The starting design was a 120-residue nanobody that sat against a SnoaL-like domain-containing protein, using its CDR3 loop and one face of its framework. All structures and binding effects described here were computed, not measured.

Target sequence: MSMHPPHTIAPSDLPQTITRYLRAHRDRDTATAVTAFTGDATVTDDGNTYQGATAIEQWLKRSATEFTFTIELTDAQQTDPTHYVVTHHLEGNFPGGSVDLRYRFSLRDDLIERLIIEP

Starting nanobody: QLQLQESGPGLVKPSETLSLTCTVSGGSISERNVRWGWIRQPPGKGLEWIGHILDVRITKYNPSLENRVTISVDTSKNQFSLKLSSVTAADTAVYYCARLGRTPISFPHRGQGTLVTVSS

This is the structural model for those sequences.
Amino acid sequence: MSMHPPHTIAPSDLPQTITRYLRAHRDRDTATAVTAFTGDATVTDDGNTYQGATAIEQWLKRSATEFTFTIELTDAQQTDPTHYVVTHHLEGNFPGGSVDLRYRFSLRDDLIERLIIEP
Amino acid sequence: QLQLQESGPGLVKPSETLSLTCTVSGGSISERNVRWGWIRQPPGKGLEWIGHILDVRITKYNPSLENRVTISVDTSKNQFSLKLSSVTAADTAVYYCARLGRTPISFPHRGQGTLVTVSS
């Protein structure tokens, strides 16, 4: 049986909605970041799930107490036509000092319906 | 509902040891796969991780502070503590105890914070 394996793509080949989200989140632009999601979307961050636009907006706003860190995109993969995994390497004044974070995106109608962020 | 409360002196002299205790209520400090730790926010700056203890046994400290930091646990009192030795004015900050996430993006569940001033 053949497998349909994930494949690496250039960051410039990510869907525009994903790049809009990543840029808006980096810039702490909550209003723009929220527009990347479907109305019924979920975000799971470190095992905590936020359902719907209101909860996601509140989750985004709480980042005002962020640790100081640098962030670098190190990998982008497409696992099927509507699923992407973006890996970032972070270094800074946070627990452990460095971490590789995986952003798992599921898209519907060119918007994010599910985002999972995990190390 | 989980609550964390810092206690300890708000004024510490240079070269002395900063000592704080965190009392946890509404949850058990012995919960598996949980990081209990200390973070601080110097005036006008972002959060800085000081250190944490995982599963009440595995300590990890910020390398910039590790020679001066001790974190300990008293499970019978549901408490954990911070000692930071040889303080200077650079250690003046609001100190928070927290249930820390695995990533800097995760929002920590933390106490109200306590200002500790290092002043001669």
């Amino acid at each position: 049986m053949s497998m349909h394996p994930p494949h690496t793509i250039a960051p410039s080949d990510l869907p525009q909605t994903i790049t809009r989200y990543l840029r808006a989140h980096r810039d702490r632009d909550t209003a723009t970041a929220v527009t990347a999601f479907t109305g019924d979307a979920t975000v799971t961050d470190d095992g905590n799930t936020y359902q719907g636009a209101t909860a996601i907006e509140q989750w985004l706003k709480r980042s005002a107490t962020e640790f100081t860190f640098t962030i670098e995109l190190t990998d982008a993969q497409q696992t099927d036509p509507t699923h992407y995994v973006v890996t970032h390497h972070l270094e800074g004044n946070f627990p452990g000092g460095s971490v590789d974070l995986r952003y798992r995106f599921s898209l519907r109608d060119d918007l994010i319906e599910r985002l999972i962020i995990e190390p | 509902q989980l609550q964390l409360q810092e206690s300890g002196p708000g004024l510490v002299k240079p070269s002395e040891t900063l000592s704080l205790t965190c009392t946890v209520s509404g949850g058990s400090i012995s919960e598996r796969n949980v990081r209990w730790g200390w973070i601080r926010q110097p005036p006008g700056k972002g959060l800085e991780w000081i250190g944490h203890i995982l599963d009440v046994r595995i300590t990890k400290y910020n390398p910039s502070l590790e020679n001066r930091v001790t974190i300990s646990v008293d499970t019978s009192k549901n408490q954990f503590s911070l000692k930071l030795s040889s303080v200077t004015a650079a250690d003046t900050a609001v100190y928070y105890c927290a249930r820390l996430g695995r990533t800097p993006i995760s929002f920590p569940h933390r106490g109200q914070g306590t200002l500790v001033t290092v002043s001669s």

Residues are numbered sequentially along each chain, not by an antibody scheme. In the framework, binder Ile39 and Leu47 lay against target Phe67, while binder Trp49 made a backbone hydrogen bond with target Asn93 and covered Phe94 through Gly96. In CDR3, binder Leu100 touched target Pro95, and binder Arg102 through Phe107 ran past the target's acidic Asp45 and Asp46, a hydrophobic patch around Phe69 and Leu101, and the helix bearing Arg62. Each step was compared with the baseline, the best design up to that point.

Step 1 was Thr103Met, at a CDR3 threonine that rested against target Leu101 and Pro119. By the model's reckoning, the variant was a weaker binder than the baseline. It had no reliable pose, so the idea that methionine was too long for the site remained a guess.

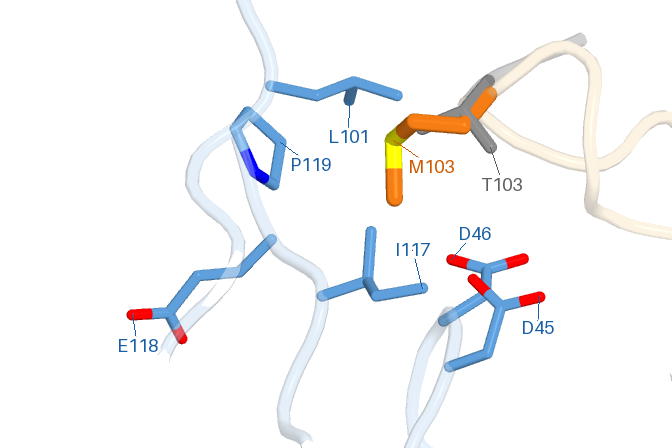
Thr103Met near target Asp45, Leu101 and Pro119, with the old side chain gray, the new one orange and target residues blue. Throughout, dashed lines are the polar contacts of just the one model drawn; the discussion ignores those that don't recur across predictions.

Step 2 was Arg102Thr. The arginine formed a salt bridge and a backbone hydrogen bond with target Asp46 and touched Pro119. The replacement was predicted to be unfavorable for binding. The threonine could not be placed with confidence, but a short, neutral side chain would presumably forfeit the charge pairing.

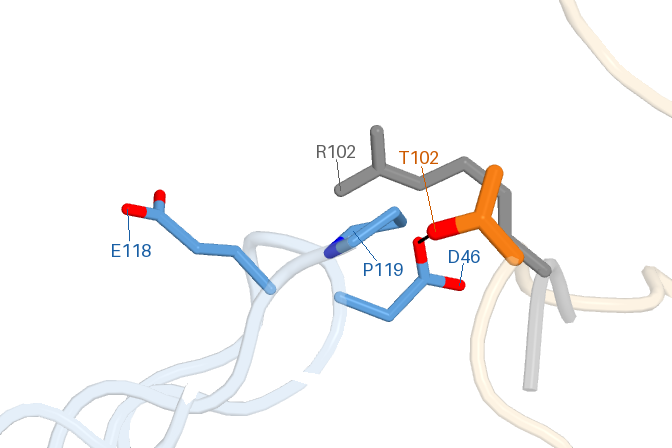
Arg102Thr beside target Asp46, Glu118 and Pro119.

Step 3 combined Arg102Val with Ser106Thr. The arginine paired with target Asp46, and the serine hydrogen-bonded to both Asp45 and Asp46. The computed outcome, with the baseline as the point of comparison, was a loss. No dependable pose emerged, and either replacement could have disturbed the hold on these aspartates.

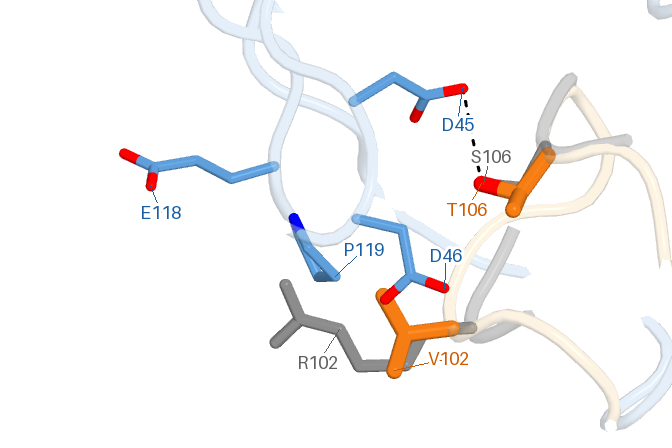
Arg102Val and Ser106Thr with target Asp45, Asp46 and Pro119.

Step 4, Thr103Arg, put a long, positive side chain where threonine met target Leu101 and Pro119. The model indicated impaired binding to the target. The arginine's contacts were uncertain. Although acidic target residues lay nearby, any attraction to them may have been outweighed by its size.

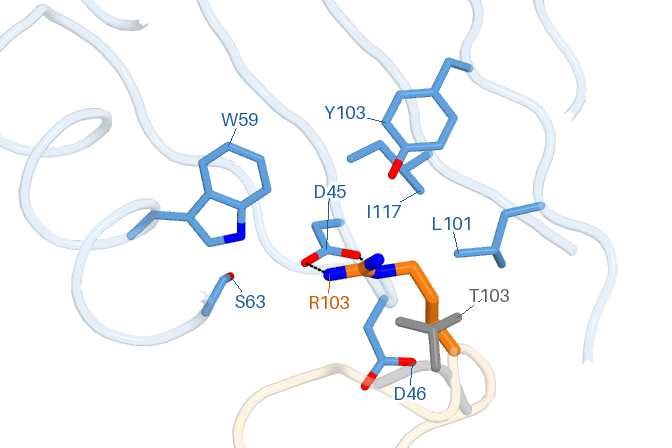
Thr103Arg among target Asp45, Asp46, Trp59 and Leu101.

Step 5 paired Arg102Lys with Pro104Thr. The arginine bridged to target Asp46, while the proline nestled among target Phe67, Phe69, Leu90, Phe94 and Val99. With both replacements, predicted binding came out weaker than for the baseline. The pose was unresolved. Lysine kept the charge but changed its geometry, and threonine added polarity at a position facing hydrophobic residues, so either might have been responsible.

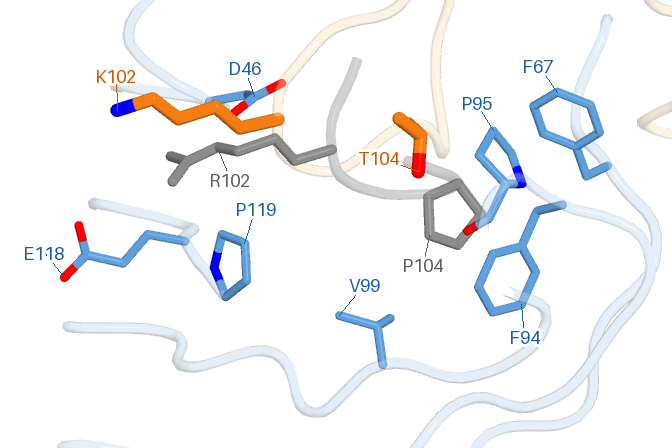
Arg102Lys and Pro104Thr laid onto the earlier design's pose, near target Asp46, Phe67, Phe94 and Val99.

Step 6 was Arg102Leu, again at the residue touching target Asp46 and Pro119. The model judged this variant a weaker binder than the baseline. It gave no trustworthy contacts, but the result suggested that hydrophobic bulk could not stand in for arginine's charged end.

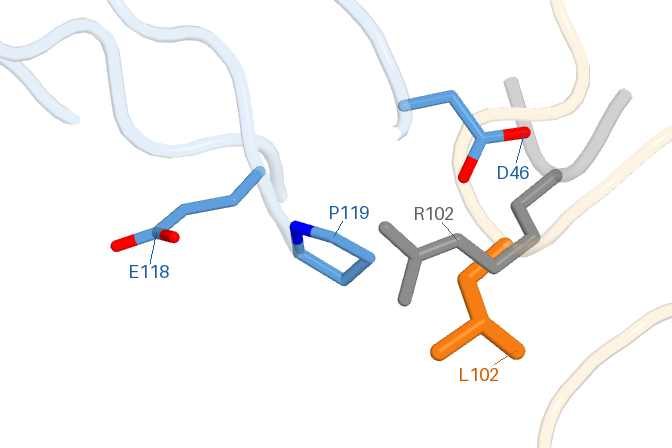
Arg102Leu beside target Asp46, Glu118 and Pro119.

Step 7 introduced Thr103Phe and Ser106Tyr, where the threonine lay on target Leu101 and Pro119 and the serine bonded to target Asp45 and Asp46. The pair was predicted to be highly unfavorable for binding. No convincing pose was found. Two aromatic rings in place of small side chains may have crowded the loop, though their effects could not be separated.

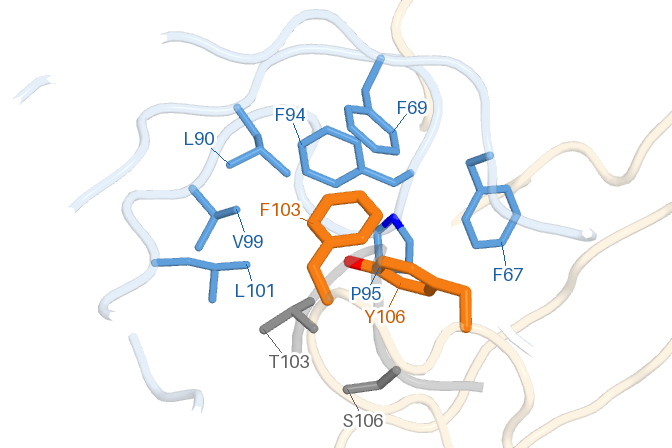
Thr103Phe and Ser106Tyr with target Phe67, Phe69, Phe94 and Leu101.

Step 8 was Ile105Asp, at a CDR3 isoleucine that leaned on target Leu101. Against the baseline, the computed outcome was a large gain, and the replacement was carried forward. Asp105 hydrogen-bonded to target His25, made a backbone hydrogen bond to Trp59, and lay against Trp59 and Ser63. Binder Thr103 also gained a hydrogen bond to target Asp45 and contact with both aspartates, while binder Glu48 lost touch with target Asn93. The carboxylate seemed to find polar partners on the target's helices that isoleucine could not use, reseating the loop in the process.

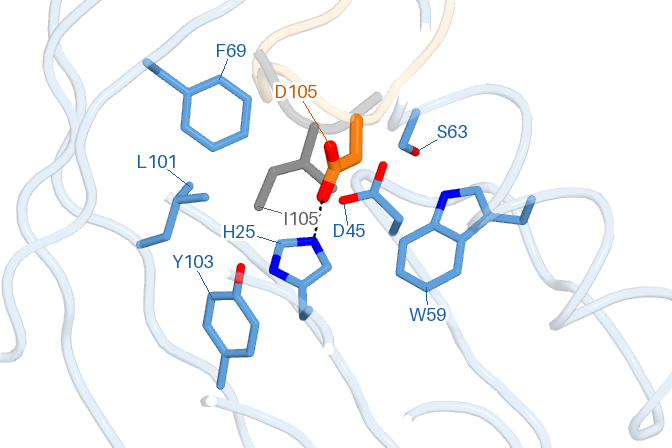
Ile105Asp among target His25, Trp59, Ser63 and Leu101.

Step 9 was Thr103Tyr. The threonine now hydrogen-bonded to target Asp45 and touched Asp46, Leu101 and Pro119. The model reported severely impaired binding. Tyrosine kept those contacts and added hydrogen bonds to the backbone of target Asp46 and Ile117, but binder Asp105 lost its bonds to target His25 and Trp59. The larger ring probably displaced the loop, earning its own contacts at the expense of more valuable ones.

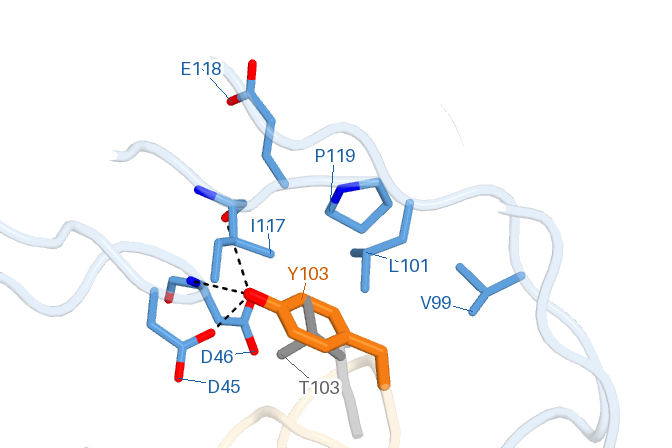
Thr103Tyr with target Asp45, Asp46, Ile117 and Pro119.

Step 10 combined Arg35His in CDR1 with Pro104Leu. The arginine only grazed target Pro95, whereas the proline sat against target Phe69, Leu90 and Phe94. With these replacements, modelled binding came out far weaker than for the baseline. Neither new residue could be located reliably. Leucine may have lacked proline's compact, rigid shape, but the histidine could also have contributed.

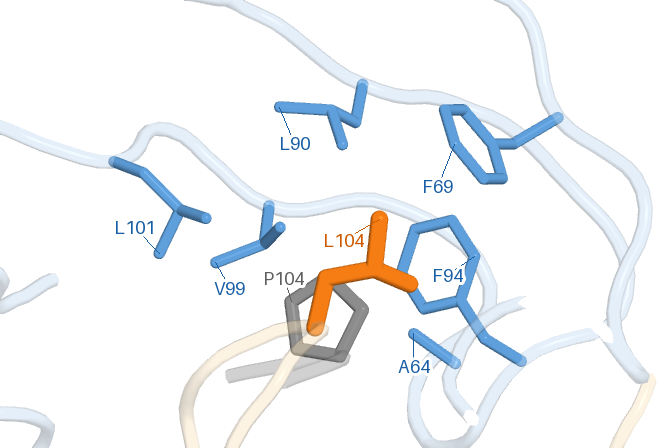
Pro104Leu facing target Phe69, Leu90 and Phe94.

Step 11 joined Arg102Lys to Ser106Phe. The arginine was salt-bridged to target Asp46, and the serine made a backbone hydrogen bond to target Asp45. By the model's estimate, the variant was a much weaker binder than the baseline. Lysine kept the backbone bond to Asp46 but not the salt bridge, and phenylalanine traded the Asp45 bond for contact with target Asn48. Binder Asp105 also let go of target His25 and its bond to Trp59. The loop's polar network appeared to loosen, with neither replacement separately to blame.

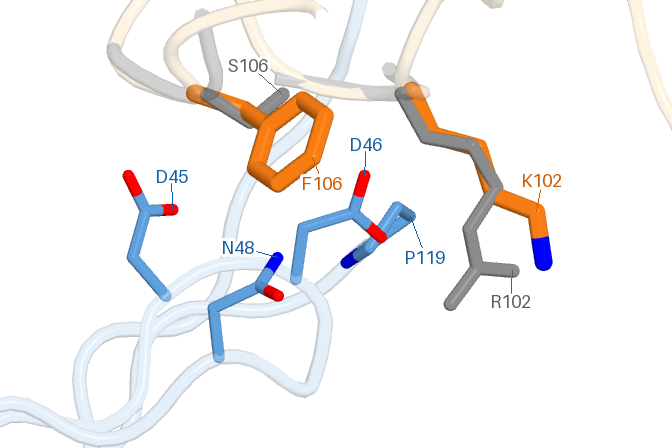
Arg102Lys and Ser106Phe near target Asp45, Asp46 and Asn48.

Step 12 brought Thr103Lys and Phe107Val. The threonine bonded to target Asp45, and the phenylalanine lay along target Trp59, Arg62, Ser63 and Glu66. The combination was computed to be unfavorable for binding. Lysine formed a salt bridge with target Asp45, and valine still touched target Arg62 and Ser63, but binder Asp105 again lost its hydrogen bonds. That loss may have outweighed the new charge pair.

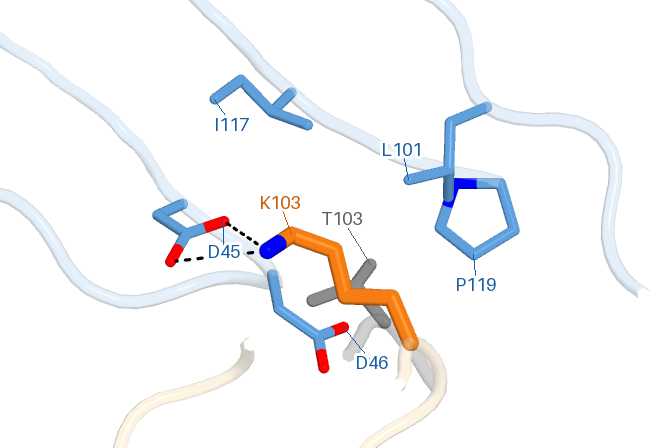
Thr103Lys with target Asp45, Leu101 and Ile117.

Step 13 was Phe107Pro alone, removing the ring that spanned the target helix from Trp59 to Glu66. The predicted outcome relative to the baseline was a large gain, and the proline was kept alongside Asp105. It touched only target Arg62, and binder Arg110 lost a salt bridge with target Glu66. However, binder Asp105 gained one with target Arg28, and binder Pro104 reached target Val99. Proline's constrained backbone plausibly held the loop in a shape that served its neighbors better.

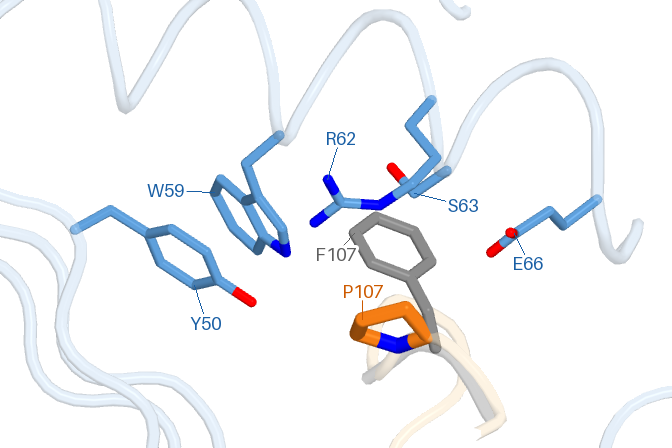
Phe107Pro beside target Trp59, Arg62, Ser63 and Glu66.

Step 14 combined Val56Gly in CDR2 with Pro108Gly in CDR3. The valine had no consistent contact with the target, and the proline touched target Phe67. The model showed improved binding, and both replacements entered the baseline. Neither glycine made a lasting contact. Binder Ser106 gained a hydrogen bond to target Asp46 and binder Arg35 settled on target Pro95, while binder Thr103 left target Pro119. Added backbone freedom may have let CDR3 adjust, but neither glycine was tested alone.

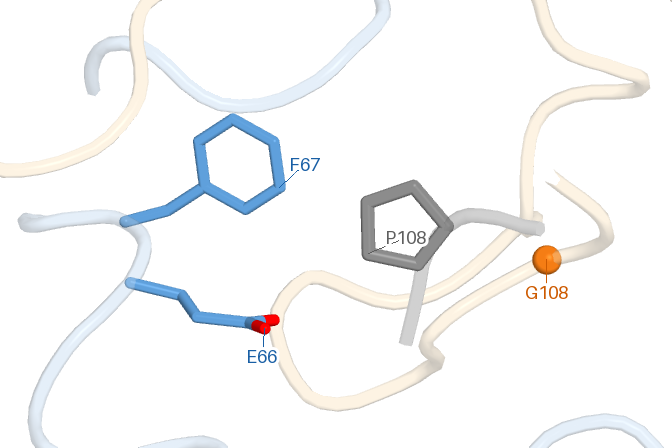
Pro108Gly near target Glu66 and Phe67.

Step 15, Arg102Glu, reversed the charge of the residue that paired with target Asp46 and touched Pro119. With glutamate there, predicted binding came out weaker than for the baseline. The backbone hydrogen bond survived, but the salt bridge and the Pro119 contact did not. As with threonine and leucine, the likely cost was leaving the target's aspartate without this positive partner.

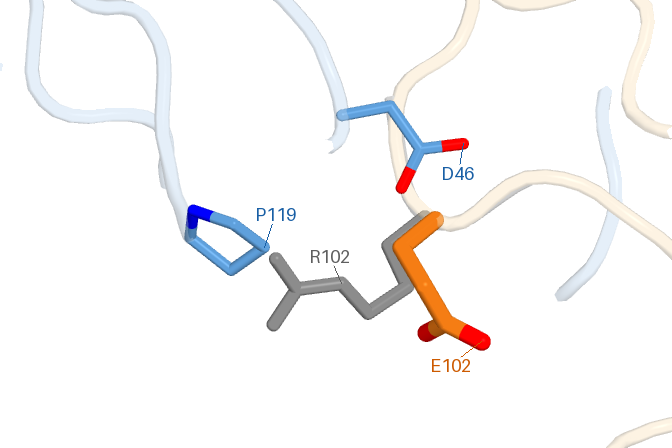
Arg102Glu beside target Asp46 and Pro119.

Step 16 was Ser106Arg, at a serine that now bonded to target Asp45 through its backbone and to Asp46 as well. By the model's reckoning, the variant was a far weaker binder than the baseline. Arginine hydrogen-bonded to target Tyr50 and engaged neither aspartate, and binder Leu47 lost a backbone bond to target Asn93. Small size seemed to matter more here than complementary charge.

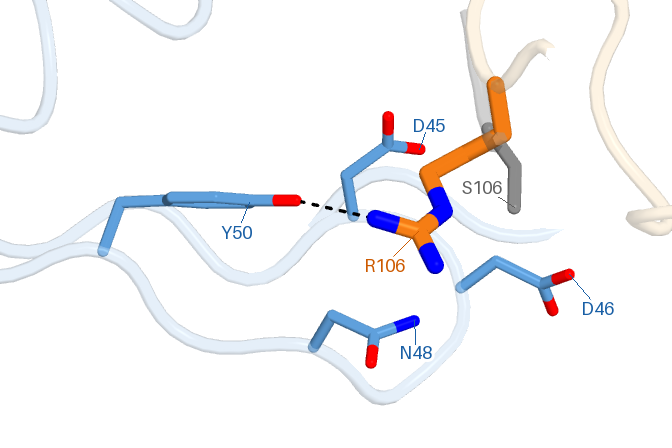
Ser106Arg with target Asp45, Asp46, Asn48 and Tyr50.

Step 17 tested Pro104Thr by itself, where the proline fitted against target Phe69, Leu90, Phe94 and Val99. The replacement was predicted to be strongly unfavorable for binding. Threonine kept all but the Val99 contact, yet binder Asp105 lost its salt bridge with target Arg28. The proline probably both filled the hydrophobic patch and oriented the next residue.

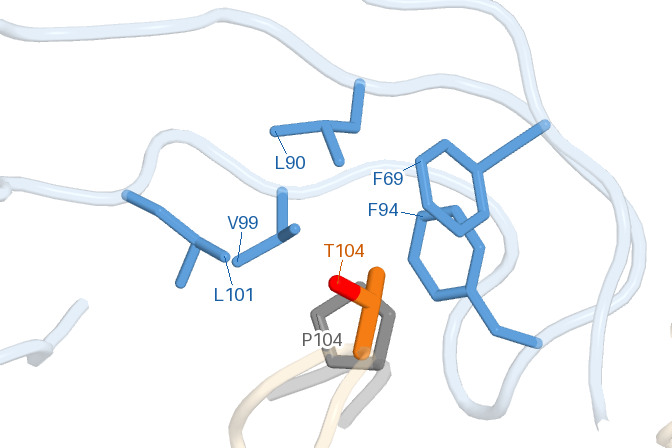
Pro104Thr facing target Phe69, Leu90, Phe94 and Val99.

Step 18 was Pro104Tyr, placing an aromatic ring where the proline met that same hydrophobic patch. Compared with the baseline, the computed outcome was a large loss. There was no secure pose to explain it, though excess bulk and the loss of proline's rigidity were both plausible causes.

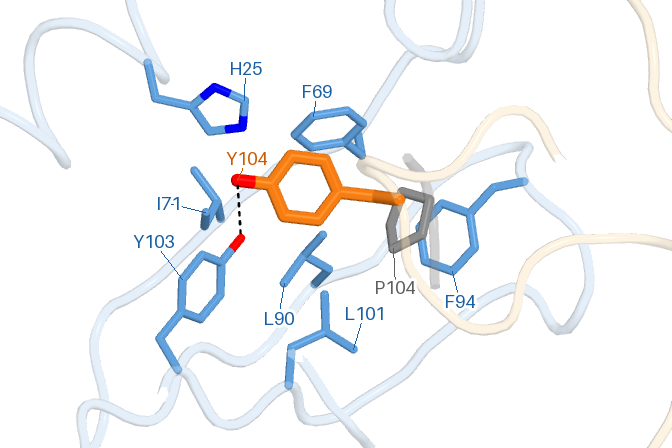
Pro104Tyr among target His25, Phe69, Leu90 and Phe94.

The best design was the one from step 14, carrying Val56Gly, Ile105Asp, Phe107Pro and Pro108Gly. It was predicted to bind far better than the starting design, and its interface was modelled with confidence.

Final nanobody: QLQLQESGPGLVKPSETLSLTCTVSGGSISERNVRWGWIRQPPGKGLEWIGHILDGRITKYNPSLENRVTISVDTSKNQFSLKLSSVTAADTAVYYCARLGRTPDSPGHRGQGTLVTVSS

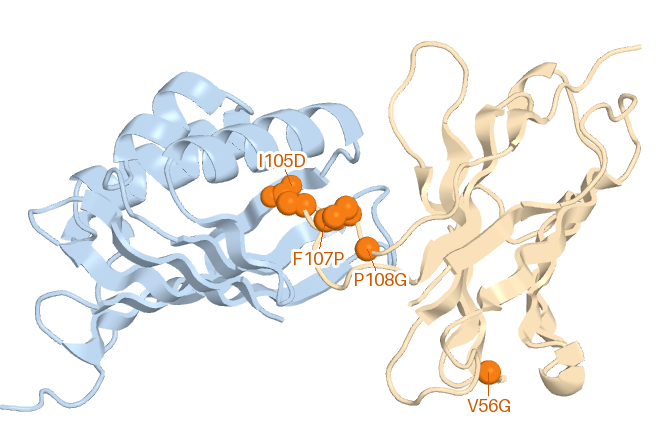
The whole final complex, with the target pale blue, the binder pale orange and side chains that differ from the start as orange spheres.

For this target, the predictions favored a compact CDR3 with distinct chemistry at each position. On the binder, that meant arginine at 102 to pair with target Asp46, small hydroxyl-bearing residues at 103 and 106 beside target Asp45 and Asp46, and proline at 104 against target Phe69, Leu90, Phe94 and Val99. The largest predicted gains came from aspartate at 105, which ended up engaging target His25, Arg28 and Trp59, and from proline at 107, which appeared to help position it. Glycines at 56 and 108 were favored as a pair. Binder Ile39, Leu47 and Trp49 supplied a second surface against target Glu66, Phe67 and Asn93 through Gly96, though they were never varied.

The predictions argued against giving up the arginine at binder position 102, enlarging 103 or 106, or replacing the proline at 104. They also disfavored variants that won new local contacts while pulling binder Asp105 away from its polar partners.